# Designing a nanobody against ribosomal protein L7Ae

The target, ribosomal protein L7Ae from Peptococcus: MLTNNDSDQKLLTLLGFAQRAKKVISGDANVRAFLKKRQVKLLILADDISNEAKERWQRKANEHQVPTIIAADKKRLGLSIGQSPRAIIGLLDDSFAKAIKECRMDTMKK

The starting nanobody, numbered sequentially along its chain: DVQLQESGGGLVQAGGSLRLSCAASGSILSFLLMGWWRQAPGKEREFVARIIIDRITDLADSVKGRFTISIDSAENTLALQMNRLKPEDTAVYYCFAIDDNEYWGQGTQVTVSS

Computed backbone of the complex, before any changes:
């Protein structure tokens, strides 16, 4: 494979478009608030956060029956939505959430 | 260099149907996302429909149940089937596609008379 992290790049491209469509929120406080409102459809965690943080967020998402994936890193996630590094991104739209999950599963099937 | 070309616009009475097509100069299946936006006179462009990774569709609330988006891989076109058209659907409709770059067509006029 000559390039890369193809599943992360497609995910990051979709995140940028989802942000422009106003279907993304980011940041700890915002994600917690939108989880309580049952508006988050998928949670994305940066791979370079601690395992403890990953487990805490996966548990909280599970309490709200929201799937999680781990992808990219804080810097790349932030950049994809035009912001500073982000440990966590929430998707507010089922179609983008499904597309991102399927895009990632396609890559993993090698 | 990718080129997008819309066709199928025109004048139709309310309640009628139209099918828009968007032809691409390269393989249409290579795009991560394709879709349709529209712009009525004096208004901002607004989202109409999109298809993501050639299989996941999303439509604006105002057109759900009336419009359908699909890819015809044999014809190498993106289609927008528009049923039960209303005067408020009157606009220029633009085809849109994303790979590593963003591409727009020049638009096709749809006019719905009452």
């Amino acid at each position: 494979m000559l390039t890369n992290n193809d599943s992360d790049q497609k995910l990051l491209t979709l995140l940028g478009f989802a942000q422009r469509a106003k279907k993304v929120i980011s940041g700890d406080a915002n994600v917690r608030a939108f989880l309580k409102k049952r508006q988050v459809k998928l949670l994305i965690l940066a791979d370079d956060i601690s395992n403890e943080a990953k487990e805490r967020w996966q548990r909280k998402a599970n309490e709200h029956q929201v799937p999680t994936i781990i992808a990219a890193d804080k810097k790349r996630l932030g950049l994809s939505i035009g912001q500073s590094p982000r440990a966590i991104i929430g998707l507010l739209d089922d179609s983008f959430a499904k597309a991102i999950k399927e895009c990632r599963m396609d890559t993993m099937k090698k | 260099d990718v080129q997008l070309q819309e066709s199928g616009g025109g004048l139709v009475q309310a309640g009628g149907s139209l099918r828009l097509s968007c032809a691409a100069s390269g393989s249409i299946l290579s795009f991560l996302l394709m879709g349709w936006w529209r712009q009525a006179p004096g208004k901002e462009r607004e989202f109409v429909a999109r298809i993501i990774i050639d299989r996941i569709t999303d439509l604006a609330d105002s057109v759900k149940g009336r419009f359908t988006i699909s890819i015809d891989s044999a014809e190498n076109t993106l289609a927008l089937q528009m049923n039960r058209l209303k005067p408020e659907d009157t606009a220029v409709y633009y085809c849109f596609a994303i790979d590593d770059n963003e591409y727009w067509g020049q638009g096709t006029q749809v006019t719905v008379s009452s």

Every structure and every shift in binding described here comes from computation, not from experiment.

## CDR2 and the neighboring loops

Step 1 mutates the binder's Ile52 to Leu. This CDR2 isoleucine rests against the target's Leu14, Ser95, Phe96 and Ala99. Could the mutation weaken the interaction?

Result: Yes, it is predicted to weaken it greatly. The variant has no reliable placement on the target. Leucine branches farther from the backbone than isoleucine, and that shape may fit poorly in these surroundings.

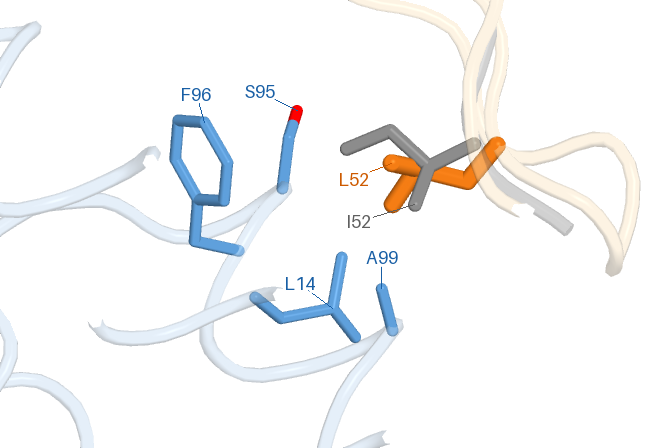
Ile52 to Leu, overlaid on the earlier pose near the target's Leu14, Ser95, Phe96 and Ala99, with the old side chain gray, the new one orange and target residues blue. In every panel, a dashed line is a polar contact in that particular model; some don't hold up in repeat predictions, and the text doesn't count them.

Step 2 combines Leu32 to Met, Arg50 to Asp and Ile52 to Val. Leu32 touches the target's Lys10 and Thr13, while Arg50 and Ile52 share its Phe96. Would this set the binder back?

Result: Yes, predicted binding worsens sharply, and the pose becomes uncertain. Asp50 may be repelled by the target's nearby Asp93, but no mutation can be singled out.

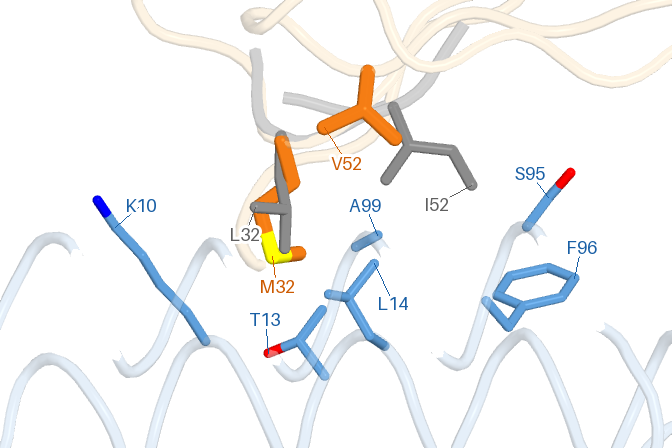
Leu32 to Met and Ile52 to Val, overlaid on the earlier pose near the target's Lys10, Thr13, Leu14 and Phe96.

Step 3 brings Leu29 to Ser, Ile53 to Asn and Ile98 to Leu. Leu29 has no lasting contact, Ile53 grazes the target's Ala99, Glu102 and Cys103, and Ile98 meets its Phe17. Does the trio weaken binding?

Result: No, it strengthens predicted binding, and this becomes the working design. Leu98 reaches the target's Thr13 as well as Phe17, Ser29 stays clear, and Asn53 makes only light contact. The binder's Trp37 joins in at Phe17, and its Arg50 gains a salt bridge to Asp93, though its Arg55 loses one to Asp106. Fuller burial of Phe17 may help, but the credit belongs to the set.

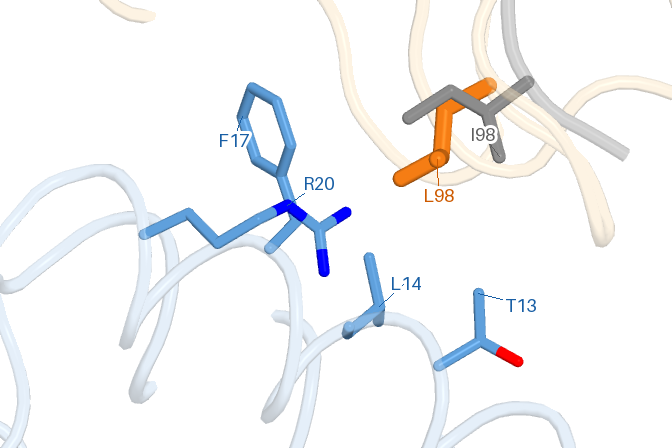
Ile98 to Leu, with the target's Thr13, Leu14, Phe17 and Arg20.

## Leu33 and the CDR3 loop

Step 4 changes Leu33 to Glu, at a CDR1 position lying against the target's Phe17 and Phe96. Does the binder hold on any differently?

Result: Yes, its modelled hold is far weaker, with no dependable pose. Burying a carboxylate against aromatic rings probably strips away its water and offers little in return.

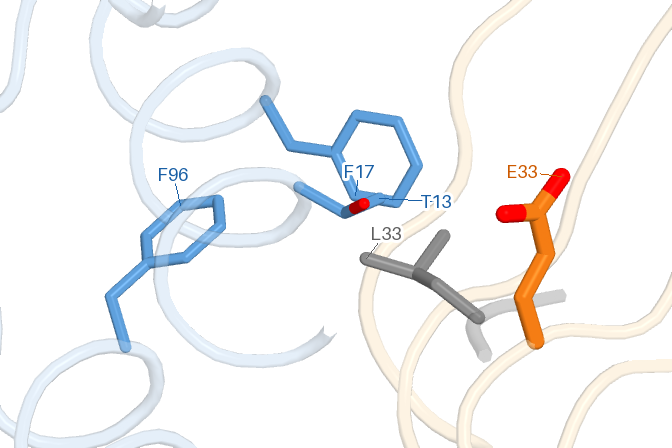
Leu33 to Glu, with the target's Thr13, Phe17 and Phe96.

Step 5 tries Ser29 to Leu, Leu33 to Ile and Asn101 to Lys. Of the old residues, only Leu33 has steady partners, the target's Phe17 and Phe96. Could these mutations weaken the interaction?

Result: Yes, they are expected to weaken it. Ile33 keeps Phe17 but trades Phe96 for Leu14, while Leu29 and Lys101 stay out of contact. The binder's Arg50 also loses its bridge to Asp93. This step alone cannot assign the cost.

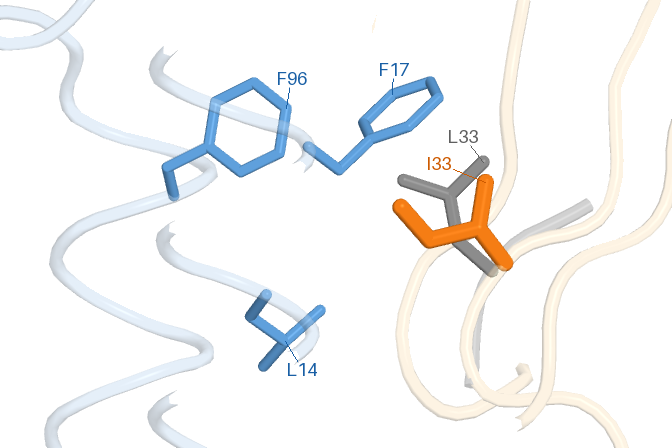
Leu33 to Ile, with the target's Leu14, Phe17 and Phe96.

Step 6 turns Asp99 to Glu, where CDR3 just brushes the target's Thr13. Would that be a move backward?

Result: No, the prediction is more like standing still, so Asp99 stays. Glu99 brushes Thr13 too, and the same charge on a longer arm seems to matter little at the rim.

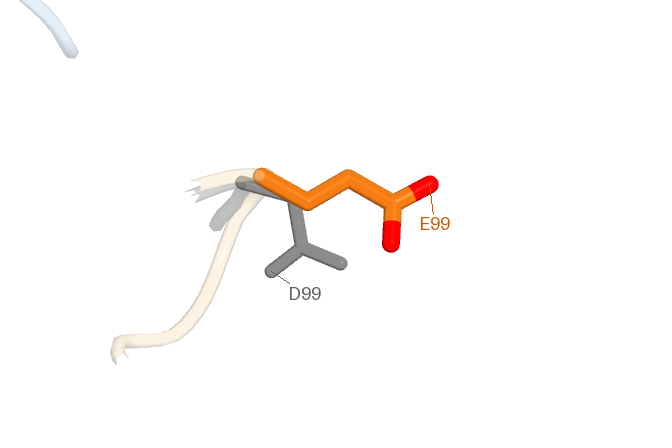
Asp99 to Glu, with no target residue close enough to be drawn.

## The CDR2 face and binder position 96

Step 7 mutates Arg55 to Tyr. The arginine forms a salt bridge with the target's Glu102. Does this weaken binding?

Result: Yes, in the prediction it does. Tyr55 lies against the target's Lys98 and Glu102 and hydrogen-bonds to the latter. However, the binder's Ile52 slips off Leu14 and its Asp58 off Ser95. A neutral hydrogen bond probably cannot replace the charge pairing.

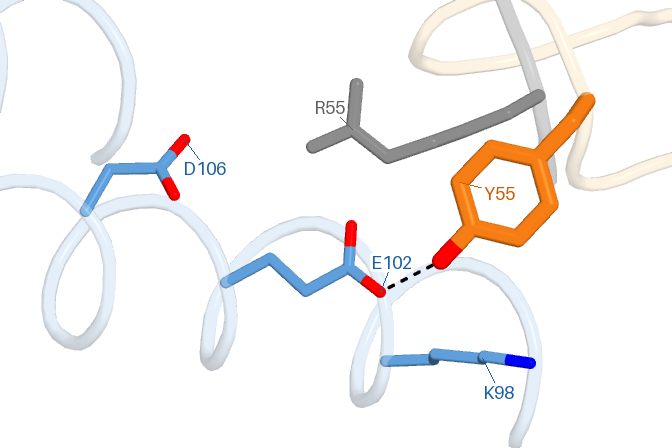
Arg55 to Tyr, with the target's Lys98, Glu102 and Asp106.

Step 8 changes the binder's own Phe96 to Tyr, where its ring meets the target's Phe17. Does the grip change?

Result: Yes, the computed grip loosens. Tyr96 still meets Phe17, but the binder's Arg50 loses Asp93 and its Asp58 loses Ser95. The added hydroxyl may nudge the two surfaces out of alignment.

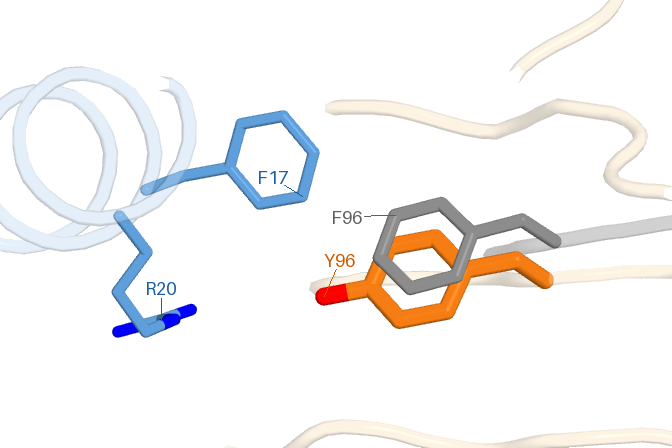
The binder's Phe96 to Tyr, with the target's Phe17 and Arg20.

Step 9 joins Leu33 to Arg, Arg50 to Gly and Ile52 to Leu. All three old residues touch the target's Phe96, and Arg50 also pairs with its Asp93. Could the combination weaken the interaction?

Result: Yes, it likely weakens it severely, and no trustworthy pose emerges. A charge enters a hydrophobic patch while glycine removes a salt bridge. Either could hurt, though their effects are not separated here.

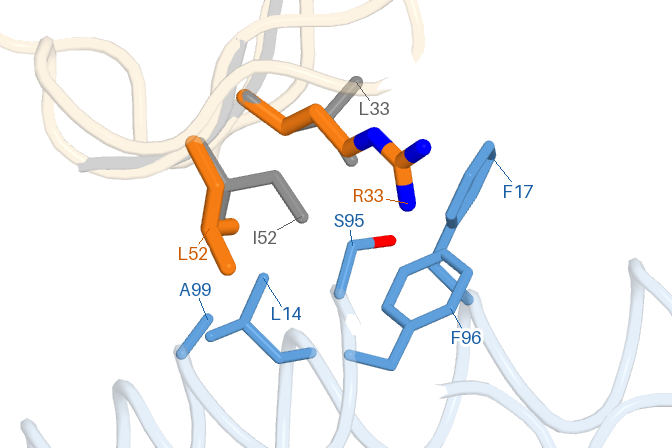
Ile52 to Leu and Leu33 to Arg, overlaid on the earlier pose near the target's Leu14, Phe17, Phe96 and Ala99.

Step 10 makes Arg50 to Leu, Phe96 to Tyr and Asp99 to Asn. Arg50 engages the target's Asp93 and Phe96, the binder's Phe96 meets Phe17, and Asp99 skims Thr13. Would this be a setback?

Result: Yes, predicted binding falls a long way. Leu50 touches the target's Phe17 and Phe96 but cannot form a salt bridge, while Tyr96 and Asn99 keep the old partners. Tyr96 was costly alone, and the other two mutations may deepen the loss.

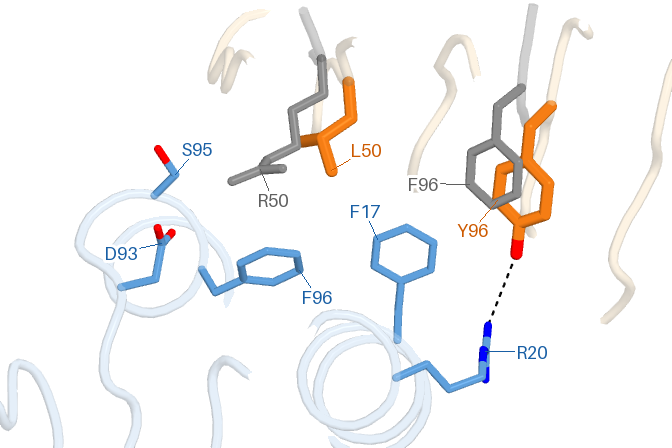
Arg50 to Leu and Phe96 to Tyr, with the target's Phe17, Asp93 and Phe96.

Step 11 makes Ile52 to Leu in the working design. In its original pose, the isoleucine touched the target's Leu14, Ser95, Phe96 and Ala99. Does the mutation weaken binding?

Result: No, it strengthens modelled binding, and Leu52 joins the working design. The leucine settles against the target's Phe96 and Ala99, and the binder's Asn53 now leans on Ala99 too. This same mutation did badly in step 1, so its value appears to depend on the step 3 mutations, perhaps the neighboring Asn53.

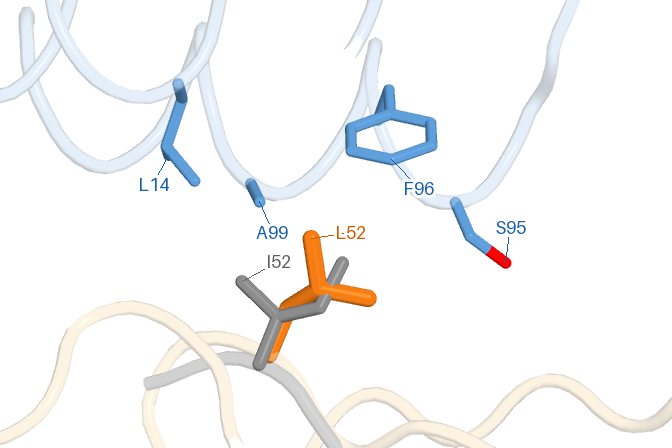
Ile52 to Leu, with the target's Leu14, Ser95, Phe96 and Ala99.

## Around the target's Phe17 and Ser95

Step 12 mutates Leu98 to Ser. This CDR3 leucine covers the target's Thr13 and Phe17. Does the binder hold on any differently?

Result: Yes, it loses much of its predicted hold. Ser98 retains only Phe17. The binder's Trp37 and Phe96 both come off that ring, and its Leu32 drops a contact with Leu14, although Leu52 gains Ser95. Leucine's bulk seems to support the whole hydrophobic cluster.

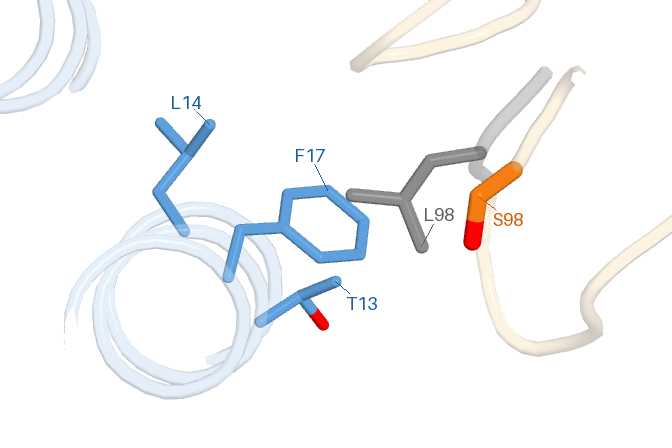
Leu98 to Ser, with the target's Thr13, Leu14 and Phe17.

Step 13 takes Leu33 to Ile alone, at the position touching the target's Phe17 and Phe96. Could it weaken the interaction?

Result: Unlikely; computed binding stays similar, and Leu33 is kept. Ile33 again trades Phe96 for Leu14, apparently an even exchange of hydrophobic contact. That hints that the other mutations caused the loss in step 5.

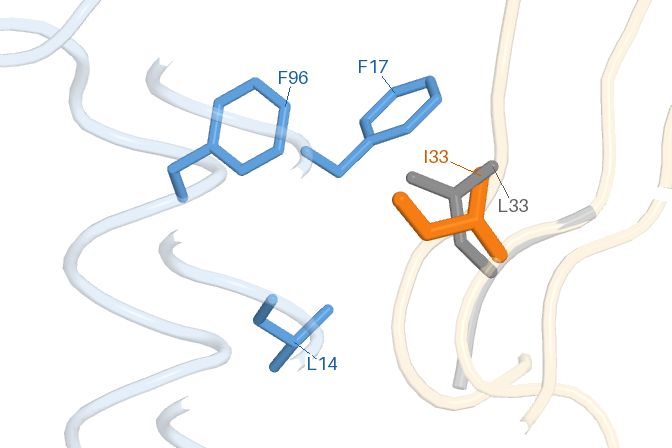
Leu33 to Ile, with the target's Leu14, Phe17 and Phe96.

Step 14 changes Ile56 to Tyr, where CDR2 lies along the target's Ser95, Lys98 and Ala99. Would the binder lose ground?

Result: No, it stands about still in the prediction, so Ile56 remains. Tyr56 keeps those partners and adds a hydrogen bond to the target's Glu102, while the binder's Asp58 leaves Ser95. There seems to be room for a ring, but little reward.

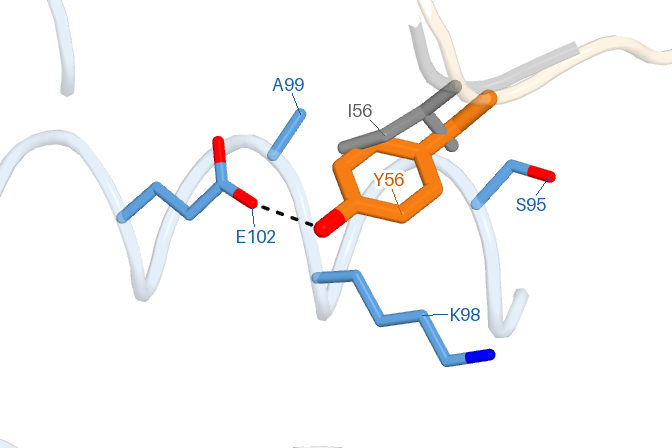
Ile56 to Tyr, with the target's Ser95, Lys98, Ala99 and Glu102.

## The CDR1 loop

Step 15 mutates Leu32 to Phe. The leucine nestles against the target's Lys10, Thr13 and Leu14. Does the mutation weaken binding?

Result: Yes, predicted binding drops steeply, and the binder's position is no longer well defined. A broad, rigid ring is probably too large for this spot on the helix.

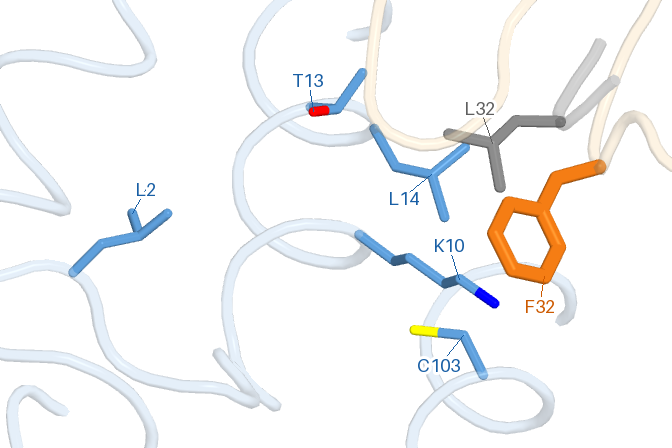
Leu32 to Phe, with the target's Lys10, Thr13 and Leu14 among its neighbors.

Step 16 turns Ser29 to Leu alone, at a position with no persistent target contact. Is the hold any different?

Result: Yes, the modelled hold weakens. Leu29 finds no steady partner either, so contacts do not explain it. Serine may favor a useful loop shape, which would also fit steps 3 and 5.

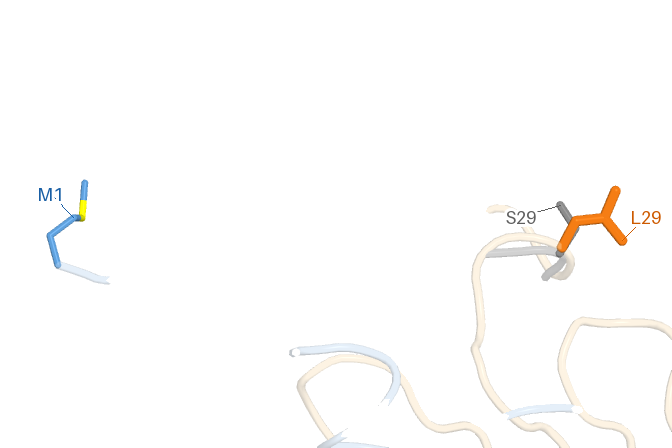
Ser29 to Leu, with the target's Met1.

Step 17 combines Ser30 to Ala, Leu32 to Lys and Asp99 to Glu. Ser30 has no regular partner, Leu32 sits against the target's Lys10, Thr13 and Leu14, and Asp99 grazes Thr13. Could these mutations weaken the interaction?

Result: Yes, they are expected to weaken it drastically, leaving no credible pose. Glu99 made little difference earlier, so suspicion falls on Lys32, which would put a positive charge beside the target's Lys10. Ala30 cannot be ruled out.

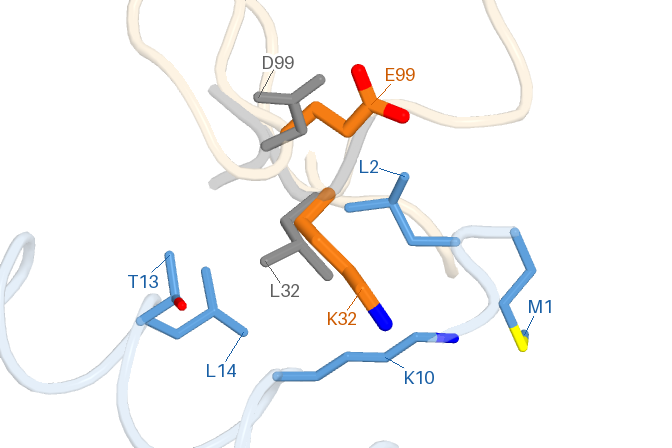
Leu32 to Lys and Asp99 to Glu, overlaid on the earlier pose near the target's Lys10, Thr13 and Leu14.

## The whole interface

The best design is the one from step 11, carrying Leu29 to Ser, Ile52 to Leu, Ile53 to Asn and Ile98 to Leu. It is predicted to bind far better than the start, with moderate confidence in its interface.

Its sequence: DVQLQESGGGLVQAGGSLRLSCAASGSISSFLLMGWWRQAPGKEREFVARILNDRITDLADSVKGRFTISIDSAENTLALQMNRLKPEDTAVYYCFALDDNEYWGQGTQVTVSS

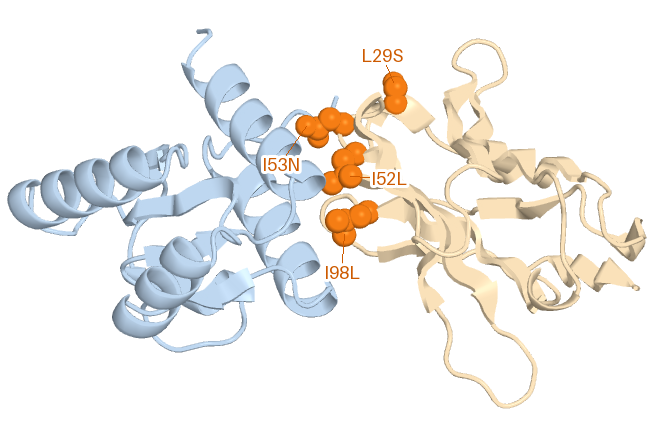
The final complex, with the target pale blue, the binder pale orange and side chains that differ from the start as orange spheres.

The predictions favor a hydrophobic center. The binder's Leu33, Trp37, Phe96 and Leu98 surround the target's Phe17, while its Leu33, Arg50 and Leu52 cover the target's Phe96. Position 33 accepts leucine or isoleucine, 98 needs leucine's bulk, and 32 suits a leucine against Lys10, Thr13 and Leu14. Leucine at 52 is favored only in the company of Ser29, Asn53 and Leu98.

Around that center, the models favor complementary charge, with the binder's Arg50 facing Asp93, its Arg55 facing the target's Glu102, and its own Glu102 facing Arg20. The binder's Asn53 hydrogen-bonds to the backbone of the target's Ala99 and to Glu102. Binder positions 56 and 99 allow some variation, while 29 prefers serine to leucine despite making no steady contact.

The predictions argue against charges in the hydrophobic center, an aromatic ring at binder position 32, a hydroxyl on the ring at 96, a small polar residue at 98, and giving up either CDR2 arginine.